Designing a minibinder against a Bacillota flavin reductase

The starting design is a helical minibinder of 80 residues that lays its first two helices against the target, a flavin reductase from Bacillota.

Starting design: GFQKRIDSVKEMVQIVIDILLNGFPLDLFEQGVEQARDMLDNLIKKYGPDELSEDELEQLEEAKEQIEALEEKLEELKNQ

Target: MKIIAITGSVAGRKTRVALDYVIQEIAKHNHTIDTEIINIGDYDLQFSDGRSVDQYNSDTQYVINSIMEADALIVGTPTYQTSIPGALKNIFDLLPMHALVDKSAGIVVTAGSPKYFLMAEQQLKPILSYMGARIVQKYVFIEDCDFDGLEIKNDNILNRLRNLGDDVICSVEHRTWVQNHPMKKDQFPYNDK

Residues numbered up to 80 below are the binder's, and those above 100 are the target's. Helix 1 sets M12, I15 and I19 against a hydrophobic patch formed by P114, F117 and L118. Helix 2 runs past K138, Y139 and F141, and its D38 forms a salt bridge with R160. All structures, and all verdicts on what an edit does to binding, come from computation rather than measurement. Each round edits the baseline, the best design so far.

1. What comes of L to N at position 28 and E to R at position 30? The pair falls far behind in the prediction and is dropped. In the baseline, L28 rests against L118, E121 and Y139, and E30 pairs with K138. The variant cannot be placed reliably on the target, so lost hydrophobic contact and repulsion from K138 are only plausible causes.

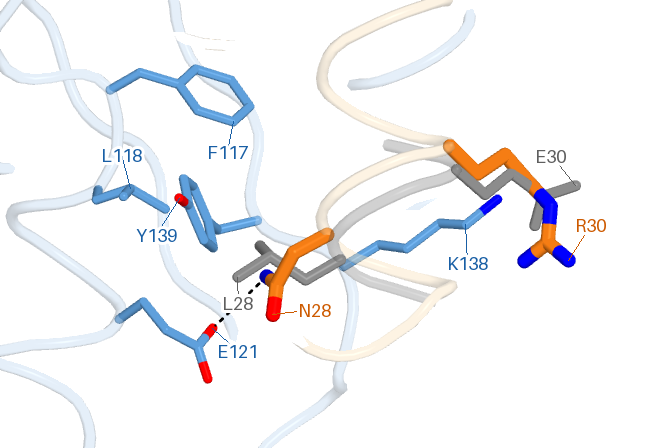
L to N at 28 and E to R at 30, with old side chains gray, new ones orange, and target residues including L118, K138 and Y139 blue. These views use one predicted model apiece and draw its polar contacts as dashes; the text goes by what most predictions agree on, which may be fewer bonds.

2. How do Q to M at position 31 and Q to Y at position 35 fare? They outperform the start in silico and enter the baseline. M31 gives up a hydrogen bond to the Y139 backbone but lies against F117, K138 and Y139. Y35 keeps glutamine's contacts with F117 and F141, and trades a hydrogen bond to R160 for packing against I157 and R160. Together they probably bury more hydrophobic surface.

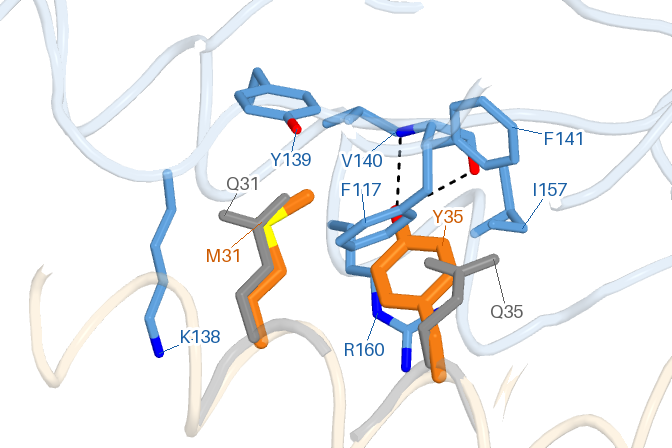
Q to M at 31 and Q to Y at 35, with target F117, Y139, F141 and R160.

3. What about D to Y at position 27, N to Q at position 42 and D to S at position 50? The modelled interaction gets stronger, and all three are kept. D27 touches only Q137, whereas Y27 also reaches E121 and K125 with hydrogen bonds, though elsewhere the E34 salt bridge to K138 disappears. Tyrosine is the likeliest contributor, since position 42 still just grazes N154 and position 50 stays off the target.

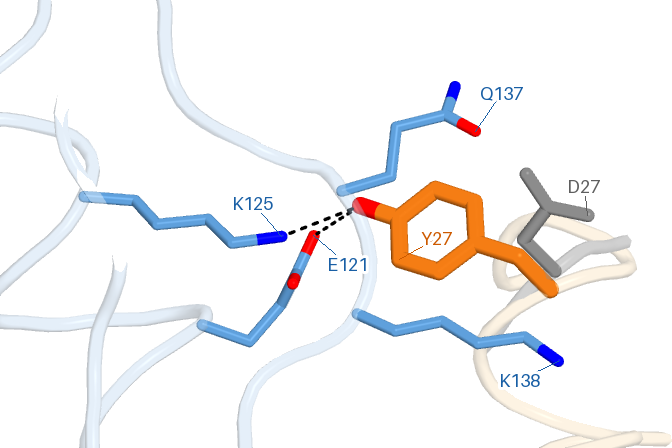
D to Y at 27, with target E121, K125 and Q137.

4. What follows from E to D at position 11 and M back to Q at position 31? These edits are predicted to impair binding, so the baseline stands. The shorter D11 has only a faint hold on P114. Q31 regains its hydrogen bond to the Y139 backbone but loses packing against K138 and Y139. That packing may be worth more than the bond, although either edit could be responsible.

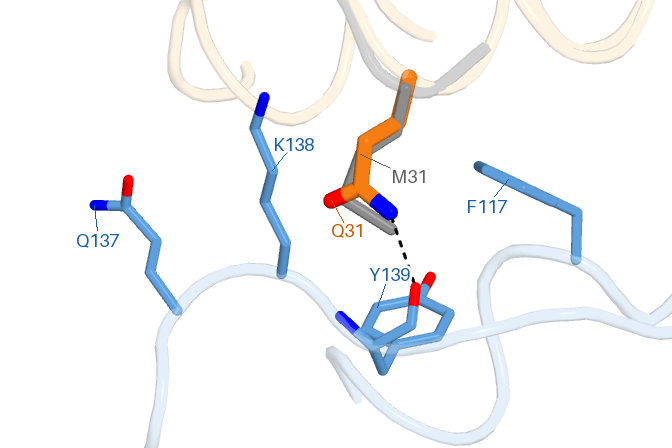
M to Q at 31, with target F117, K138 and Y139.

5. Do G to P at position 48 and E to K at position 65 make a difference? Predicted binding is about the same, and neither is kept. These sites, in a loop and in helix 3, make no lasting contact with the target before or after.

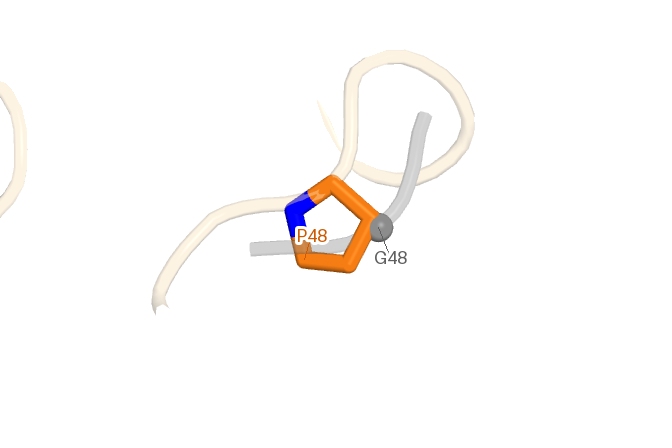
G to P at 48, with no target residue near enough to draw.

6. How about L to Y at position 20, E to D at position 34 and G to P at position 48? The variant comes out roughly level in silico, leaving the baseline unchanged. Positions 20 and 48 remain off the interface. E34 only brushes K138 and R160, and the backbone hydrogen bond that D34 makes to R160 brings no evident gain.

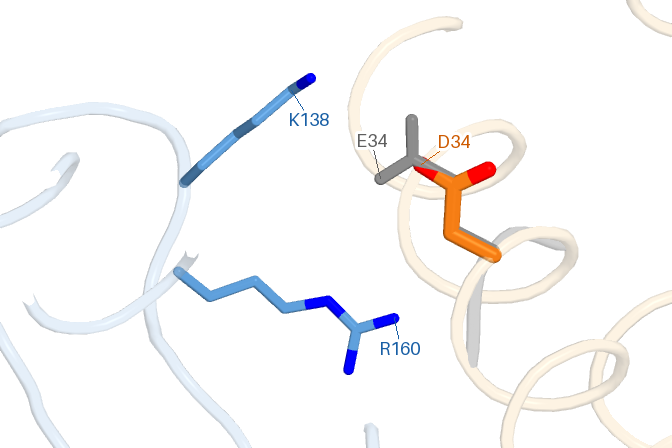
E to D at 34, with target K138 and R160.

7. What happens with E to R at position 11 and M to I at position 31? The pair underperforms in silico and is set aside. Position 11 shifts from P114 to K115, bringing two positive side chains together. I31 touches the same residues as methionine, but Y35 loses contact with F117. Either the charge or the branched side chain might disturb the fit.

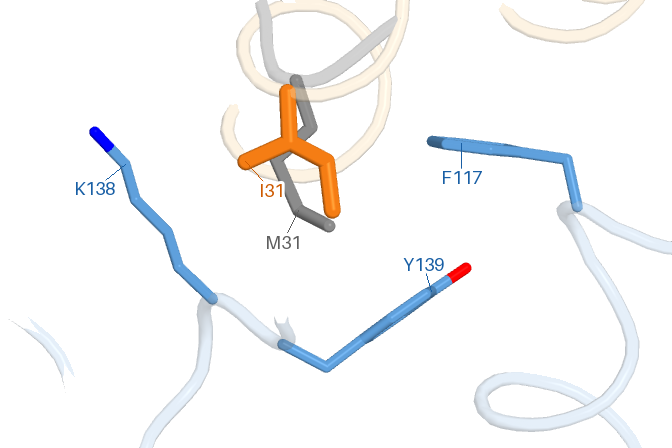
M to I at 31, with target F117, K138 and Y139.

8. Where do I to M at position 6 and S to D at position 8 lead? They come out ahead in the prediction and join the baseline. M6, like isoleucine, stays clear of the target, while D8 settles against P114, which serine only skims. D8 is also near the like-charged E143, but R5 now forms a salt bridge with that residue, Y35 leans on it, and M39 reaches P114. These gains may outweigh the repulsion and a lost contact between I15 and P114.

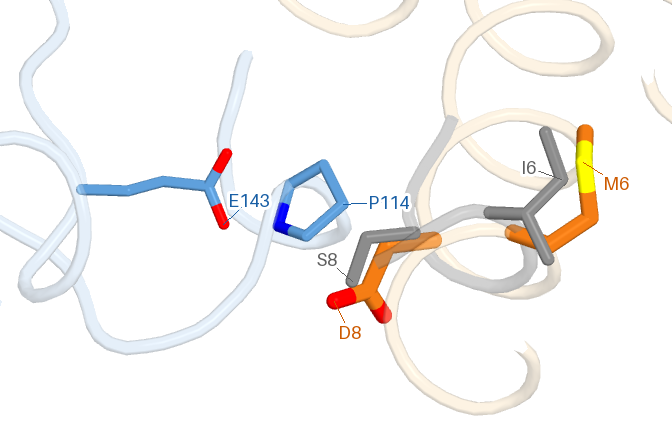
S to D at 8 and I to M at 6, with target P114 and E143.

9. What is the effect of I to A at position 15, I to V at position 19 and E to L at position 30? The modelled interaction gets much weaker, and the edits are discarded. A15 no longer reaches K115 or F117, V19 holds L118 but loses F117, and L30 cannot form the salt bridge with K138. R5 also parts from E143. Less cover for F117 and the broken charge pairs probably both contribute.

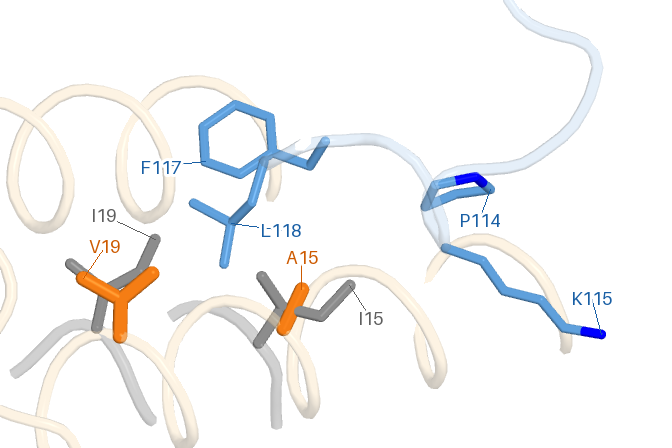
I to A at 15 and I to V at 19, with target P114, K115, F117 and L118.

10. How do E to D at position 34 and K to R at position 64 compare with the baseline? They roughly match it in the prediction and are not adopted. Position 34 loses a glancing contact with K138 and retains one with R160, while position 64 sits away from the interface.

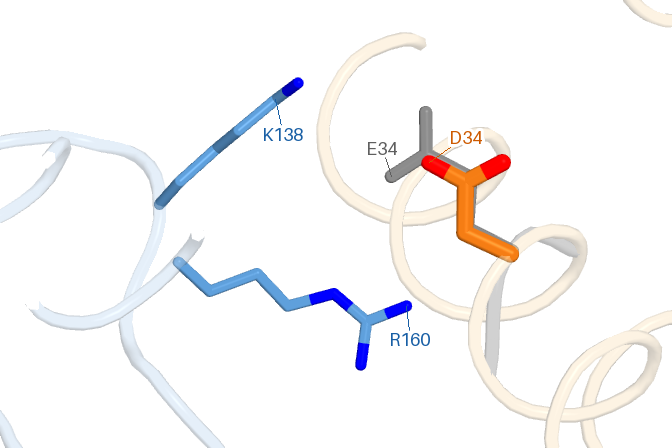
E to D at 34, beside target K138 and R160.

11. What comes of M to W at position 12, Y to S at position 35 and D to N at position 38? The set underperforms by a wide margin in silico, so the baseline holds. W12 adds F141 and E143 to methionine's contacts, but S35 gives up tyrosine's packing and its hydrogen bonds to E143 and D146. N38 bonds to D146 and N154 in place of N156 and R160, and R5 loses its salt bridge. A larger ring on helix 1 apparently cannot repay these losses.

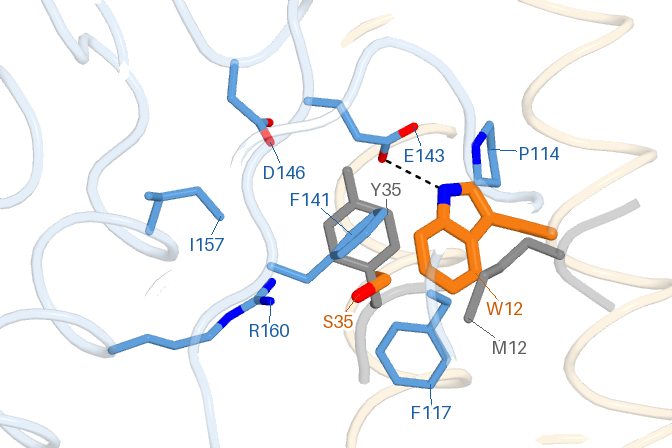
M to W at 12 and Y to S at 35, with target P114, F117, F141 and E143.

12. What about I to T at position 19, E to Y at position 34 and D to E at position 38? They are predicted to impair binding severely and are dropped. T19 loses L118, and Y34 remains peripheral. E38 keeps its charge yet loses both N156 and R160, suggesting that side-chain length matters here. R5 and D8 also let go of the target, so the disruption extends beyond the edited sites.

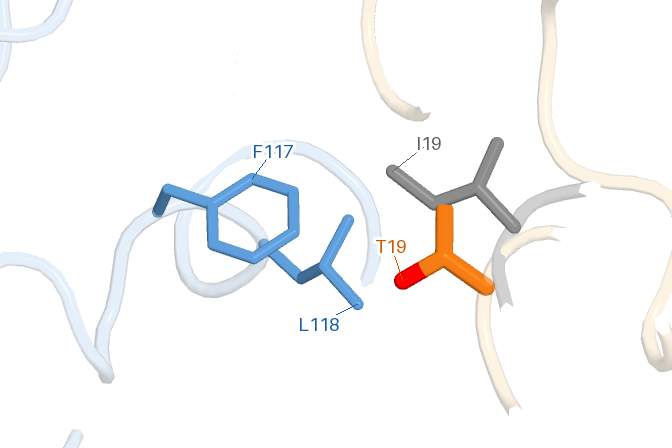
I to T at 19, with target F117 and L118.

13. How do R to Q at position 5 and E to R at position 34 fare? This pair comes out behind in the prediction and is not kept. Neutral Q5 loses the salt bridge to E143, and M39 slips off P114. Position 34 hardly meets the target in either form, so the missing bridge is a likely cause, though a positive charge near R160 may contribute.

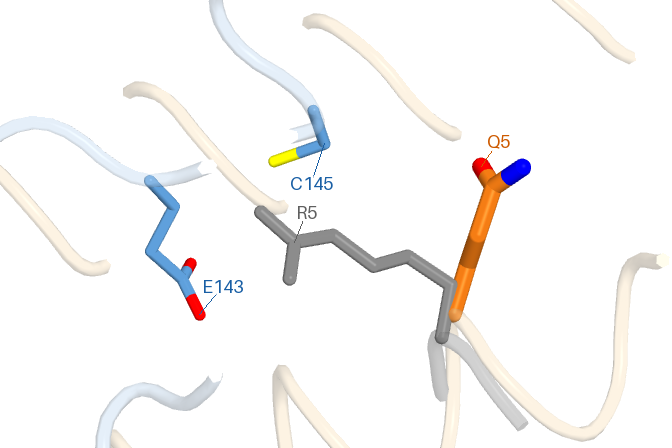
R to Q at 5, with target E143 and C145.

14. What follows from E to D at position 34 and E to Q at position 65? The modelled interaction is essentially unchanged, and the baseline stays. D34 again just brushes R160, and neither side chain at position 65 engages the target.

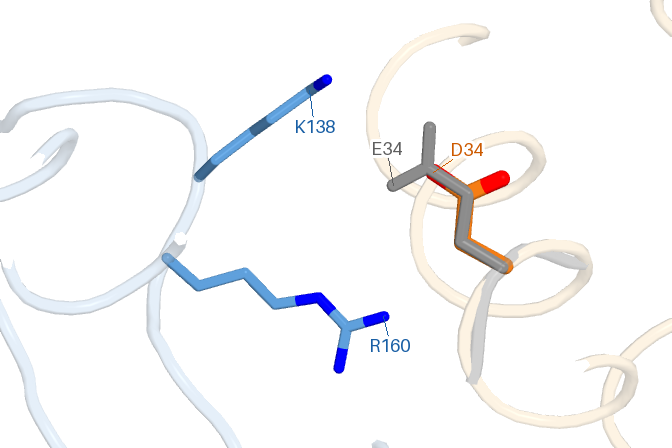
E to D at 34, near target K138 and R160.

15. What happens with E to D at position 34, Y to L at position 35 and D to K at position 38? The variant lands far behind in the prediction and is discarded. L35 still lies against F117 and F141 but has no hydroxyl for E143 and D146. K38 leaves N156 and R160 to pair with those two acids, while D34 takes over R160. R5 and D8 lose their contacts, so the new salt bridges seem to come with a less favorable pose.

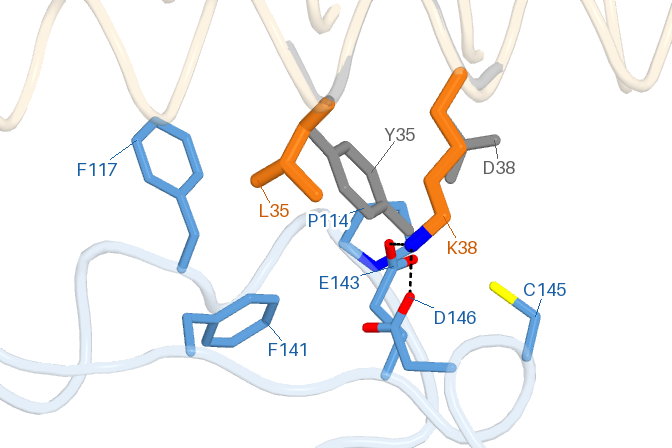
Y to L at 35 and D to K at 38, with the old binder laid onto the new pose beside target F117, F141, E143 and D146.

16. Where do I to D at position 15 and Y to K at position 35 lead? The modelled interaction gets far weaker, and neither is kept. D15 loses isoleucine's contacts with K115 and F117. K35 keeps tyrosine's packing partners and forms salt bridges with E143 and D146, while R5 loses its own. Placing charges beside the hydrophobic patch probably costs more than the new pairs return.

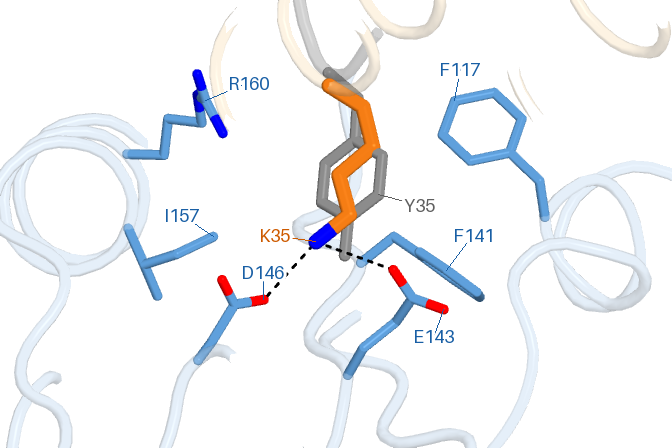
Y to K at 35, with target F117, F141, E143 and D146.

17. What is the effect of E to T at position 30, M to V at position 31 and D to A at position 38? The trio greatly underperforms in silico and is dropped. T30 loses the salt bridge to K138, V31 falls short of Y139, and A38 loses R160 and scarcely reaches N156. Helix 2 thus sheds several anchors at once, which likely explains the decline.

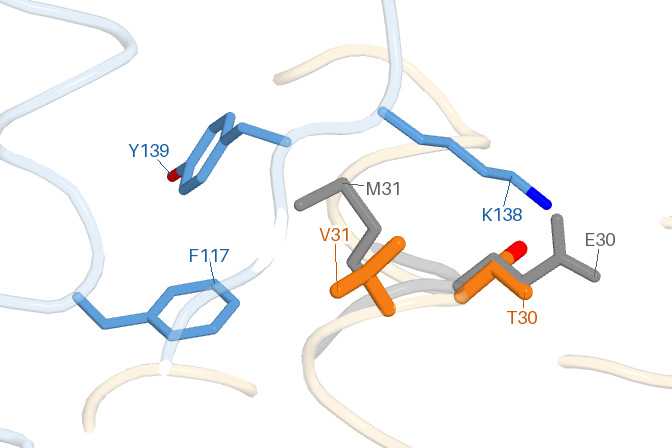
M to V at 31 and E to T at 30, with target F117, K138 and Y139.

The best design overall comes from round 8 and carries M6, D8, Y27, M31, Y35, Q42 and S50. It far outperforms the start in silico, and its interface is predicted with confidence.

Final design: GFQKRMDDVKEMVQIVIDILLNGFPLYLFEMGVEYARDMLDQLIKKYGPSELSEDELEQLEEAKEQIEALEEKLEELKNQ

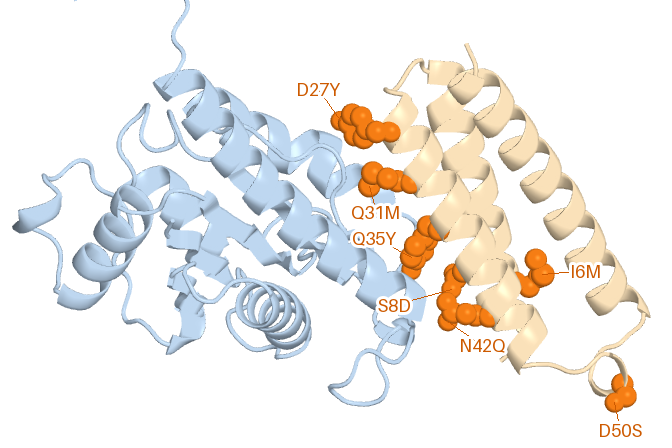
The final complex, with the target pale blue, the binder pale orange and the side chains that differ from the start as orange spheres.

Because every round combines edits, the preferences at single positions are inferences. The predictions favor a hydrophobic center over target P114, F117, L118 and Y139, supplied by binder M12, I15, I19, L28 and a long, unbranched M31. They favor tyrosine where packing and hydrogen bonding are both available: at position 35, against F117 and F141 with bonds to E143 and D146, and at position 27, beside E121 and K125. Around this center they favor complementary charges, with R5 facing E143, E30 facing K138 and a short D38 facing R160.

Position 34 accepts either acid, and the edits tried at 20, 48, 64 and 65 make little computed difference. The predictions argue against small or polar replacements in the hydrophobic center, against replacing Y35, and against giving up those three salt bridges, even when new ones form elsewhere.